Replacing residues in a minibinder for a clostridial acyltransferase family protein

The target is a lecithin retinol acyltransferase family protein from Clostridia, or possibly one domain of it. The site combines a strand and loop near its N-terminus with a second stretch from the middle of the chain.

Target sequence: MKWVYRECQYGDIIRVKLGSVYHYGIFASEDEVIAFGLPPTAENLKNQQDIKVLATDIDVFSCGNMIETAQLTLNEKRKRQSPDKTVSAARARIGEGSYNLIHNNCEHFVNEIVFGKKISEQELEVRRKWMRFHENKEGL

Starting binder, 83 residues: MTLARRFHEELVRGPKSGADRRAAREVIRELKRAKRKGDKELYNKYKQKALNLFWKFYRENGRKNPVLSPEEADKIIDEAISA

The two are predicted to dock like this:
């Protein structure tokens, strides 16, 4: 998949860059972005007691940063769940805490929701190494 | 017509209300200011606002919004504020 700037549409995977890390969500509307946790700003990290799946408006999600939208390949479009199923599945998980999520990160949450399948262990390991490299600069 | 020229035209001539016209003028002004100061954080803030206004105006004028790479968006914004 590639990351582009385009008008967000129902069921899109979106992300924002916060320092050296990304925060990911599912777009339903400007008033409903479903994500695992709040954006990892310094203020939000101080208040993190119960990280869970939640819905916010797009301004809370973005924190004033550039919103990137996933442009899926043809193969990824074939493998993805429909926008309706994607948003319904994300909504059904609102309130779900870190105990209920195997990997406890926002990227894994959106990938699991959108594709309805576990990512292979090799893909997860590549993503973990990439994420650890960037997160080590931020202490996350 | 290039996408950069259309982007600029939509921000300048696309607004249908006084409030939208003022918002578009402010965004252009603040992008120019941020670029002069070299303030990348402020520039990105107003770049997103410019894209949001463009998507709104372009849709309201019956057009299909484009898909932009980050490089295309930077080029289009820079060209639009240089006009």

The binder meets the target through its third helix, its fourth helix and the loop between them. It covers the target's V4, Y5, R6 and E7, and reaches across to the target's M66 and I67. All structures and effects on binding here come from computer models, and none has been measured. Each round makes one or more replacements in the best binder so far, called the incumbent.

The first round is A73K, in helix 4, where the alanine rests against the target's Y5. Against the target, this form is predicted to perform far worse than the incumbent. No reliable bound arrangement emerges, so there are no new contacts to read. A charged lysine may be a poor neighbor for the ring in this spot. The starting design stays.

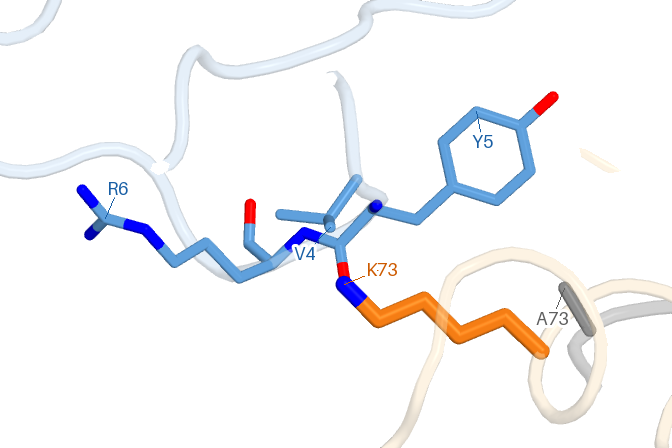
A73K laid onto the earlier pose near the target's V4, Y5 and R6, with the old side chain gray, the new one orange and target residues blue. In every panel, a dashed line is a polar contact in that particular model; the discussion ignores those that don't recur across predictions.

Next is P70F, also in helix 4 and also at a residue touching the target's Y5. In silico, P70F should raise affinity. The phenylalanine keeps that contact and extends to the target's W3, V4 and E68. A broad, nonpolar ring probably covers this partly aromatic patch better than a compact proline can. The variant becomes the incumbent.

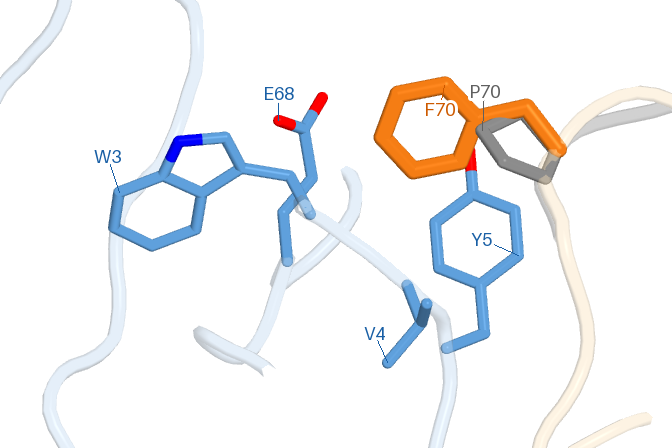
P70F with the target's W3, V4, Y5 and E68.

Round three pairs N44P and W55F in helix 3. The asparagine lies against the target's M66, and the tryptophan spans its Y5, R6 and E7. Introduced together, they are a predicted setback. P44 only grazes the target's G64 and M66, while F55 holds R6 and E7 but misses Y5. Either loss could matter, and the pair is dropped.

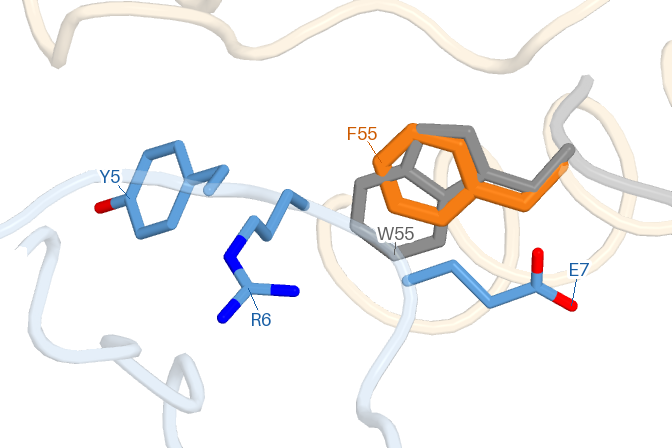
W55F with the target's Y5, R6 and E7.

Round four takes W55F alone, changing the same ring over the target's Y5, R6 and E7. Carrying it, the modelled complex appears less stable than the incumbent. Again the smaller ring falls short of Y5, which suggests that W55F is enough to explain the previous result. The tryptophan stays.

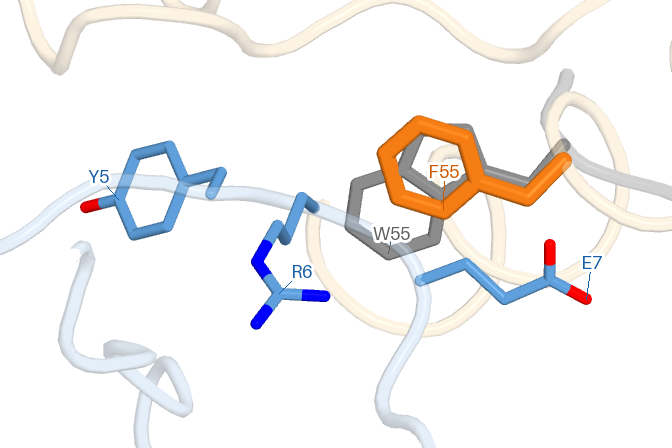
The single replacement W55F beside the target's Y5, R6 and E7.

Round five combines R59Q and P66W. The helix 3 arginine forms a salt bridge with the target's E7, while the loop proline just brushes its Y5 and R6. The predicted verdict is strongly destabilizing, and the models cannot place the binder with confidence. Glutamine gives up the charge pairing, and tryptophan adds bulk to the loop. Either could be responsible, and neither is kept.

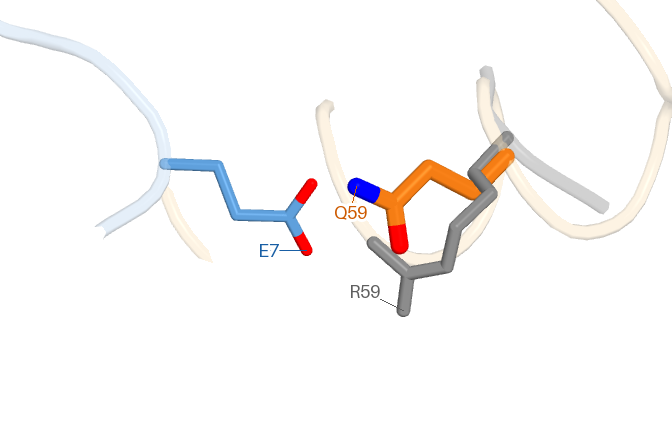
R59Q laid onto the earlier pose beside the target's E7.

Round six brings N44K, K47P and R59N, all in helix 3. N44 touches the target's M66, K47 its Y5 and M66, and R59 pairs with its E7. As a result of these replacements, much predicted affinity is lost. No dependable pose remains. A proline inside a helix tends to disrupt backbone hydrogen bonding, and asparagine cannot supply the salt bridge, but the causes cannot be separated. The incumbent holds.

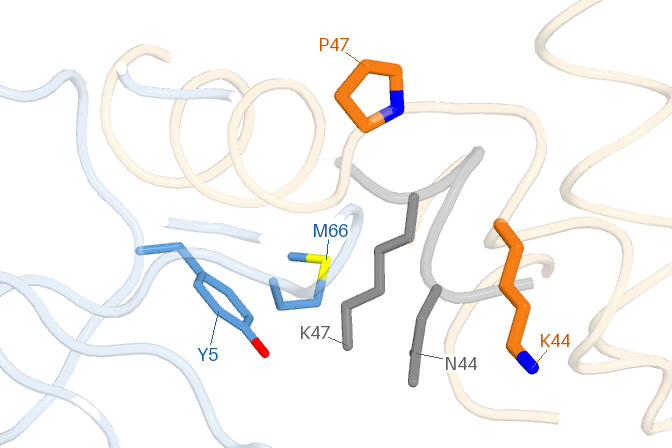
K47P and N44K laid onto the earlier pose near the target's Y5 and M66.

Round seven tries W55Y with P66W, changing the ring that covers the target's Y5, R6 and E7 and the proline at the edge of that contact. This form is predicted to perform far worse than the incumbent and is set aside. Its placement is uncertain too. P66W is shared with round five, making it a suspect, though it is never tested alone.

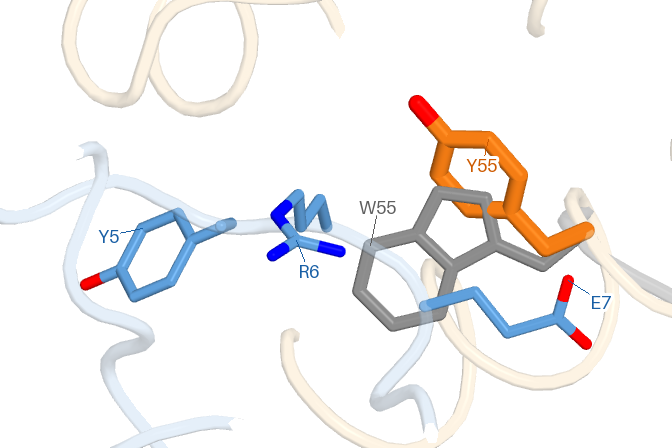
W55Y laid onto the earlier pose by the target's Y5, R6 and E7.

Round eight joins K47S and A73W. The lysine lies against the target's Y5 and M66, and the alanine against Y5. In silico, the pair should raise affinity. S47 retains only M66, and W73 sits on Y5. Tryptophan may offer that tyrosine a wider nonpolar surface while the short serine leaves room nearby, although neither can be credited separately. Both enter the incumbent.

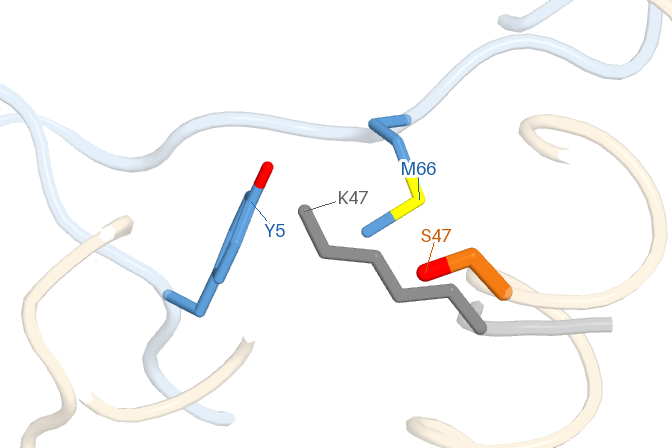
K47S with the target's Y5 and M66.

Round nine makes Q48Y, N65R and V67S. In helix 3, Q48 contacts the target's M66 and I67 and hydrogen bonds to the I67 backbone. In the binder's loop, N65 hydrogen bonds to the target's E7, and V67 touches its V4 and R6. Introduced into this binder, the trio is a large predicted setback. Y48 contacts the target's N65, M66 and I67 without the hydrogen bond, S67 loses V4, and the binder's N44 leaves M66. R65 gains a salt bridge to E7, but the losses seem to outweigh it. None is kept.

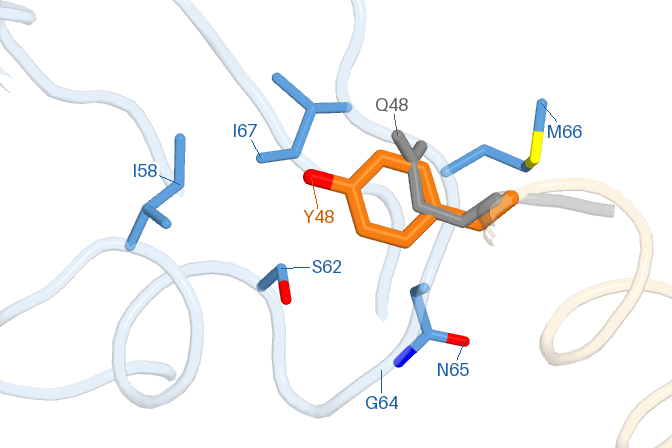
Q48Y among the target's G64, N65, M66 and I67.

Round ten returns to W55F, now with S47 and W73 present and the tryptophan still spanning the target's Y5, R6 and E7. Carrying it, the modelled complex appears about as stable as the incumbent, which stays. This time F55 reaches Y5 as well, although N44 loses the target's M66. The cost of the smaller ring seems to depend on its neighbors.

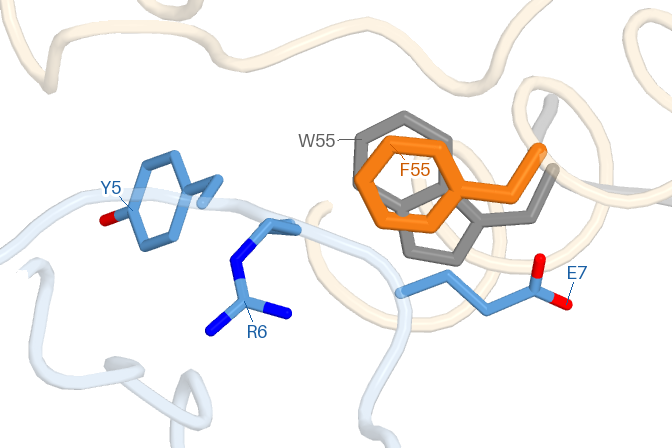
W55F in the S47 and W73 background, with the target's Y5, R6 and E7.

Round eleven puts W55R at the same position over the target's Y5, R6 and E7. The computed verdict is destabilizing. Arginine hydrogen bonds to the R6 backbone and touches E7, but leaves Y5. Elsewhere, N44 loses the target's M66 and Q48 no longer packs against its I67. A new polar bond appears to be a poor trade for aromatic coverage, and W55 remains.

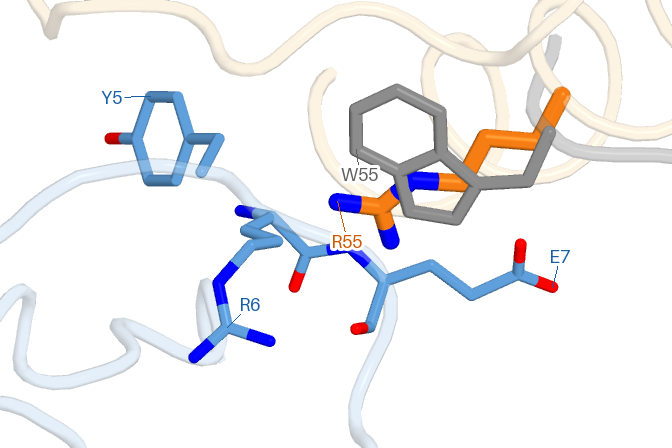
W55R with the target's Y5, R6 and E7.

Round twelve couples N65H with F70M. The binder's asparagine hydrogen bonds to the target's E7, and the phenylalanine covers its W3, V4, Y5 and E68. With these replacements, predicted affinity falls sharply. Histidine preserves the hydrogen bond, while methionine misses V4. That points toward the loss of the flat ring, though the contacts change little for so large an effect. Both are discarded.

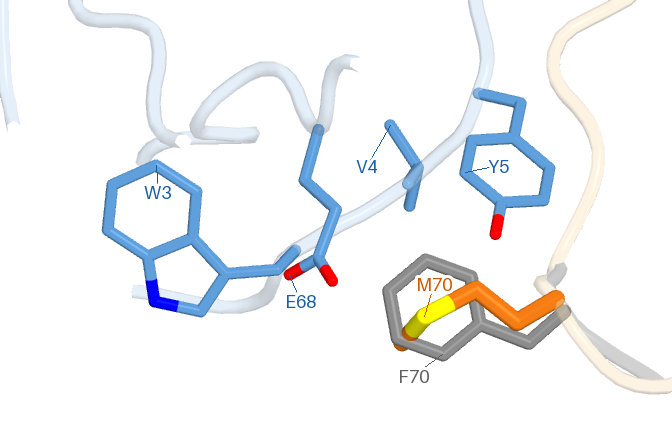
F70M with the target's W3, V4, Y5 and E68.

Round thirteen is V67I, at the loop valine touching the target's V4 and R6. This form is predicted to perform on a par with the incumbent. Isoleucine meets the same residues, so its extra carbon apparently adds little. The valine stays.

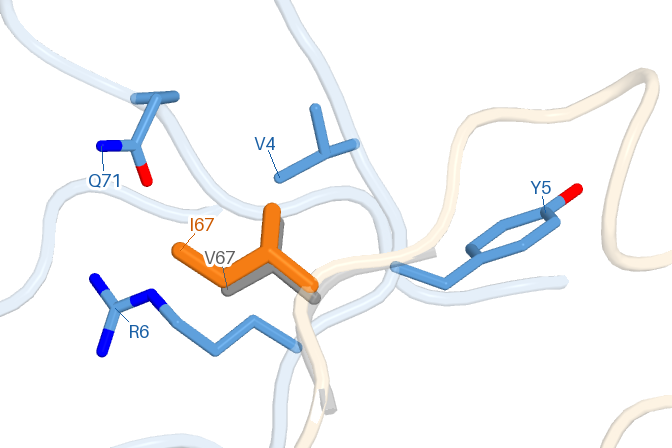
V67I near the target's V4, Y5, R6 and Q71.

Round fourteen combines W55H and F70K. Between them, the old rings cover the target from W3 to E7, along with E68. In silico, the pair should greatly lower affinity. H55 loses Y5, and K70 keeps only Y5. Smaller or more polar side chains probably leave too much of this surface uncovered. The incumbent is unchanged.

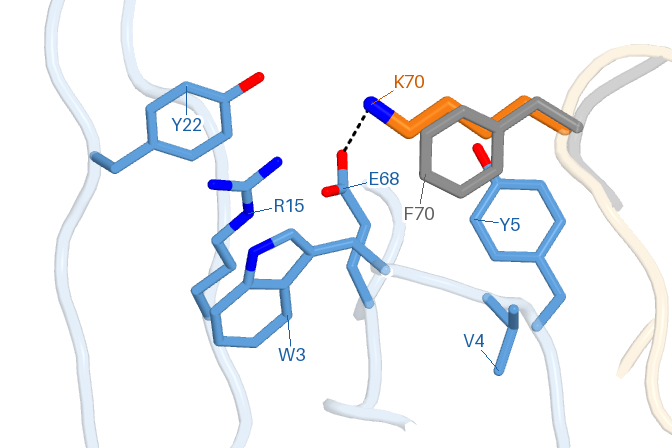
F70K near the target's W3, V4, Y5 and E68.

Round fifteen makes N44P, W55F and P66V. N44 rests on the target's M66, W55 spans its Y5, R6 and E7, and P66 skims Y5 and R6. Introduced together, they are a predicted improvement. F55 keeps the tryptophan's partners, V66 remains a glancing contact, and P44 brushes the target's G64, N65 and M66. The binder's K45 gains a backbone-to-backbone hydrogen bond with the target's G64, while the binder's N65 loses its bond to E7. A slight repositioning of helix 3 could explain the gain, but no single replacement can claim it. All three join the incumbent.

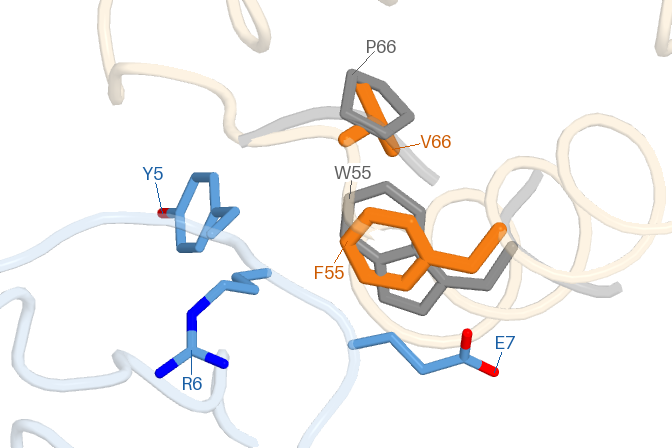
W55F and P66V with the target's Y5, R6 and E7.

Round sixteen tries P15I and A83L in loops and E60A in helix 3, none at a residue in steady contact with the target. Carrying them, the modelled complex appears as stable as the incumbent. The new side chains also stay clear of the target, which likely explains the result. They are not retained.

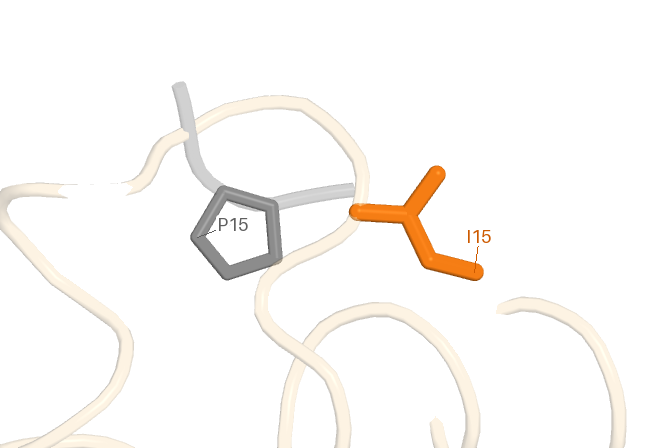
P15I, with the old binder laid onto the new pose and no target residue close enough to draw.

Round seventeen pairs Q48Y with W73V. The glutamine contacts the target's M66 and I67 and bonds to the I67 backbone, while the tryptophan rests on its Y5. The predicted verdict is heavily destabilizing, with no trustworthy pose. Q48Y now features in two steep declines, which fits a role for the glutamine's hydrogen bond, but shrinking W73 could contribute as well. The incumbent stands.

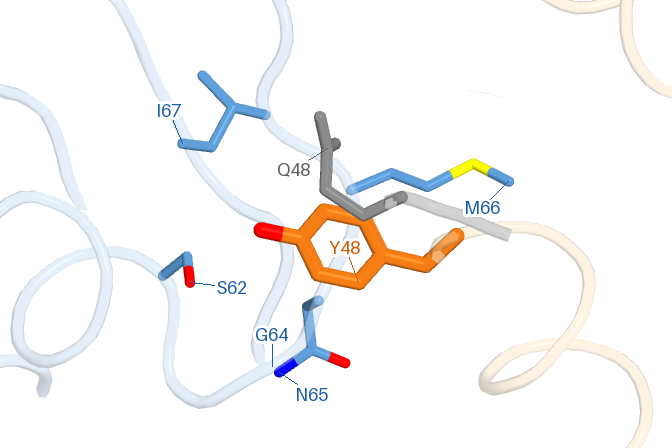
Q48Y near the target's G64, N65, M66 and I67.

Round eighteen makes E9A in helix 1, E41K in helix 3 and A80L in helix 4. Only E41 approaches the target, lightly touching G64. Predicted affinity is neither gained nor lost. K41 grazes G64 in the same way and the others make no steady contact, so even a charge reversal seems unimportant at this rim. None is adopted.

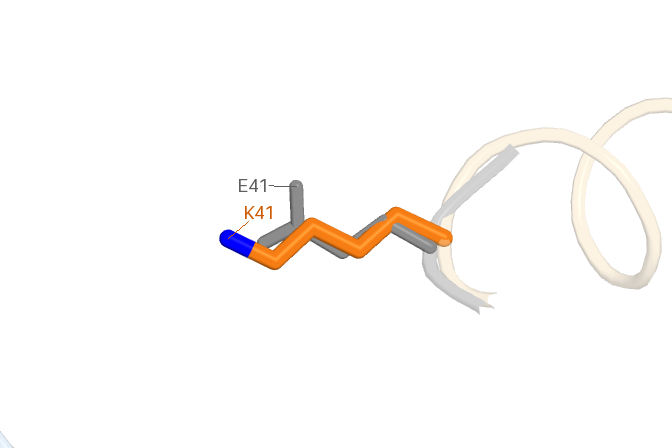
E41K, with no target residue close enough to draw.

Round nineteen brings H8F in helix 1, E60A in helix 3 and S82K in helix 4, all at positions without lasting target contacts. This form is predicted to perform about as well as the incumbent, which stays. The new residues remain outside the interface. F55 slips off the target's Y5 at no clear cost, so that contact alone is unlikely to explain the earlier results at position 55.

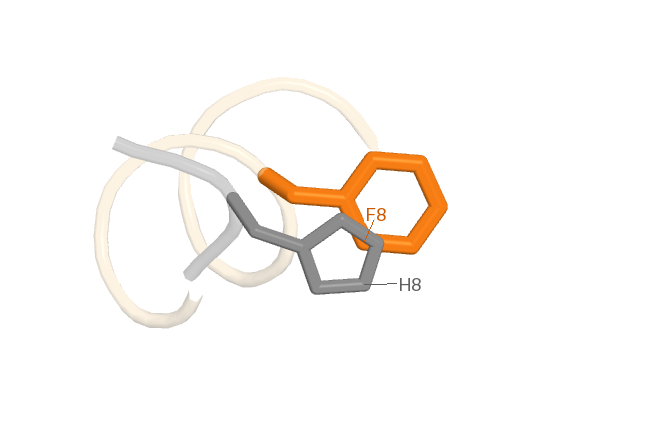
H8F, with the old binder laid onto the new pose and no target residue close enough to draw.

The best design overall comes from round fifteen and carries N44P, K47S, W55F, P66V, P70F and A73W. It is predicted to bind far better than the start, and its interface is modelled with confidence.

Final binder: MTLARRFHEELVRGPKSGADRRAAREVIRELKRAKRKGDKELYPKYSQKALNLFFKFYRENGRKNVVLSFEEWDKIIDEAISA

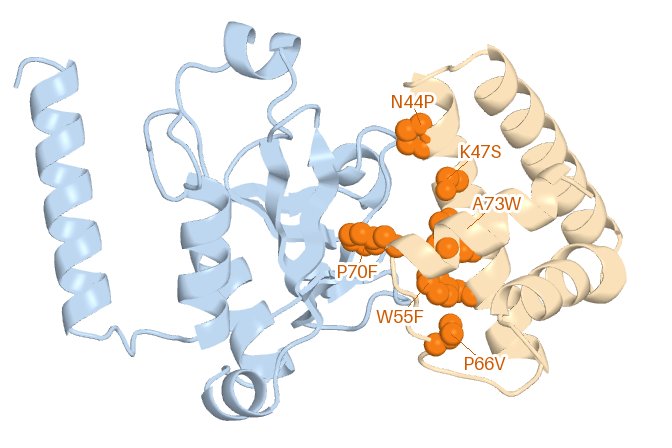
The final complex, with the target pale blue, the binder pale orange and the side chains that differ from the start shown as orange spheres.

For this target, the predictions favor a nonpolar, largely aromatic surround for its Y5. Phenylalanine at binder position 70 has the clearest support, since it helps on its own and extends coverage to the target's W3, V4 and E68. L51 and W73 also lie against Y5, and the binder's L68 hydrogen bonds to it backbone to backbone. Position 55 suits tryptophan or, with the right neighbors, phenylalanine. Position 67 takes valine or isoleucine against the target's V4 and R6.

Around that core, the favored designs keep R59 paired with the target's E7, Q48 bonded to its I67 backbone, a small serine at 47 against its M66, and the K45 backbone bonded to its G64. Support for these comes from combined replacements and modelled contacts, so it is less direct.

The predictions argue against lysine at 73 and arginine at 55. More tentatively, they disfavor giving up the ring at 70, tyrosine at 48, tryptophan at 66 and proline at 47. The replacements tried away from the interface leave predicted binding about where it was.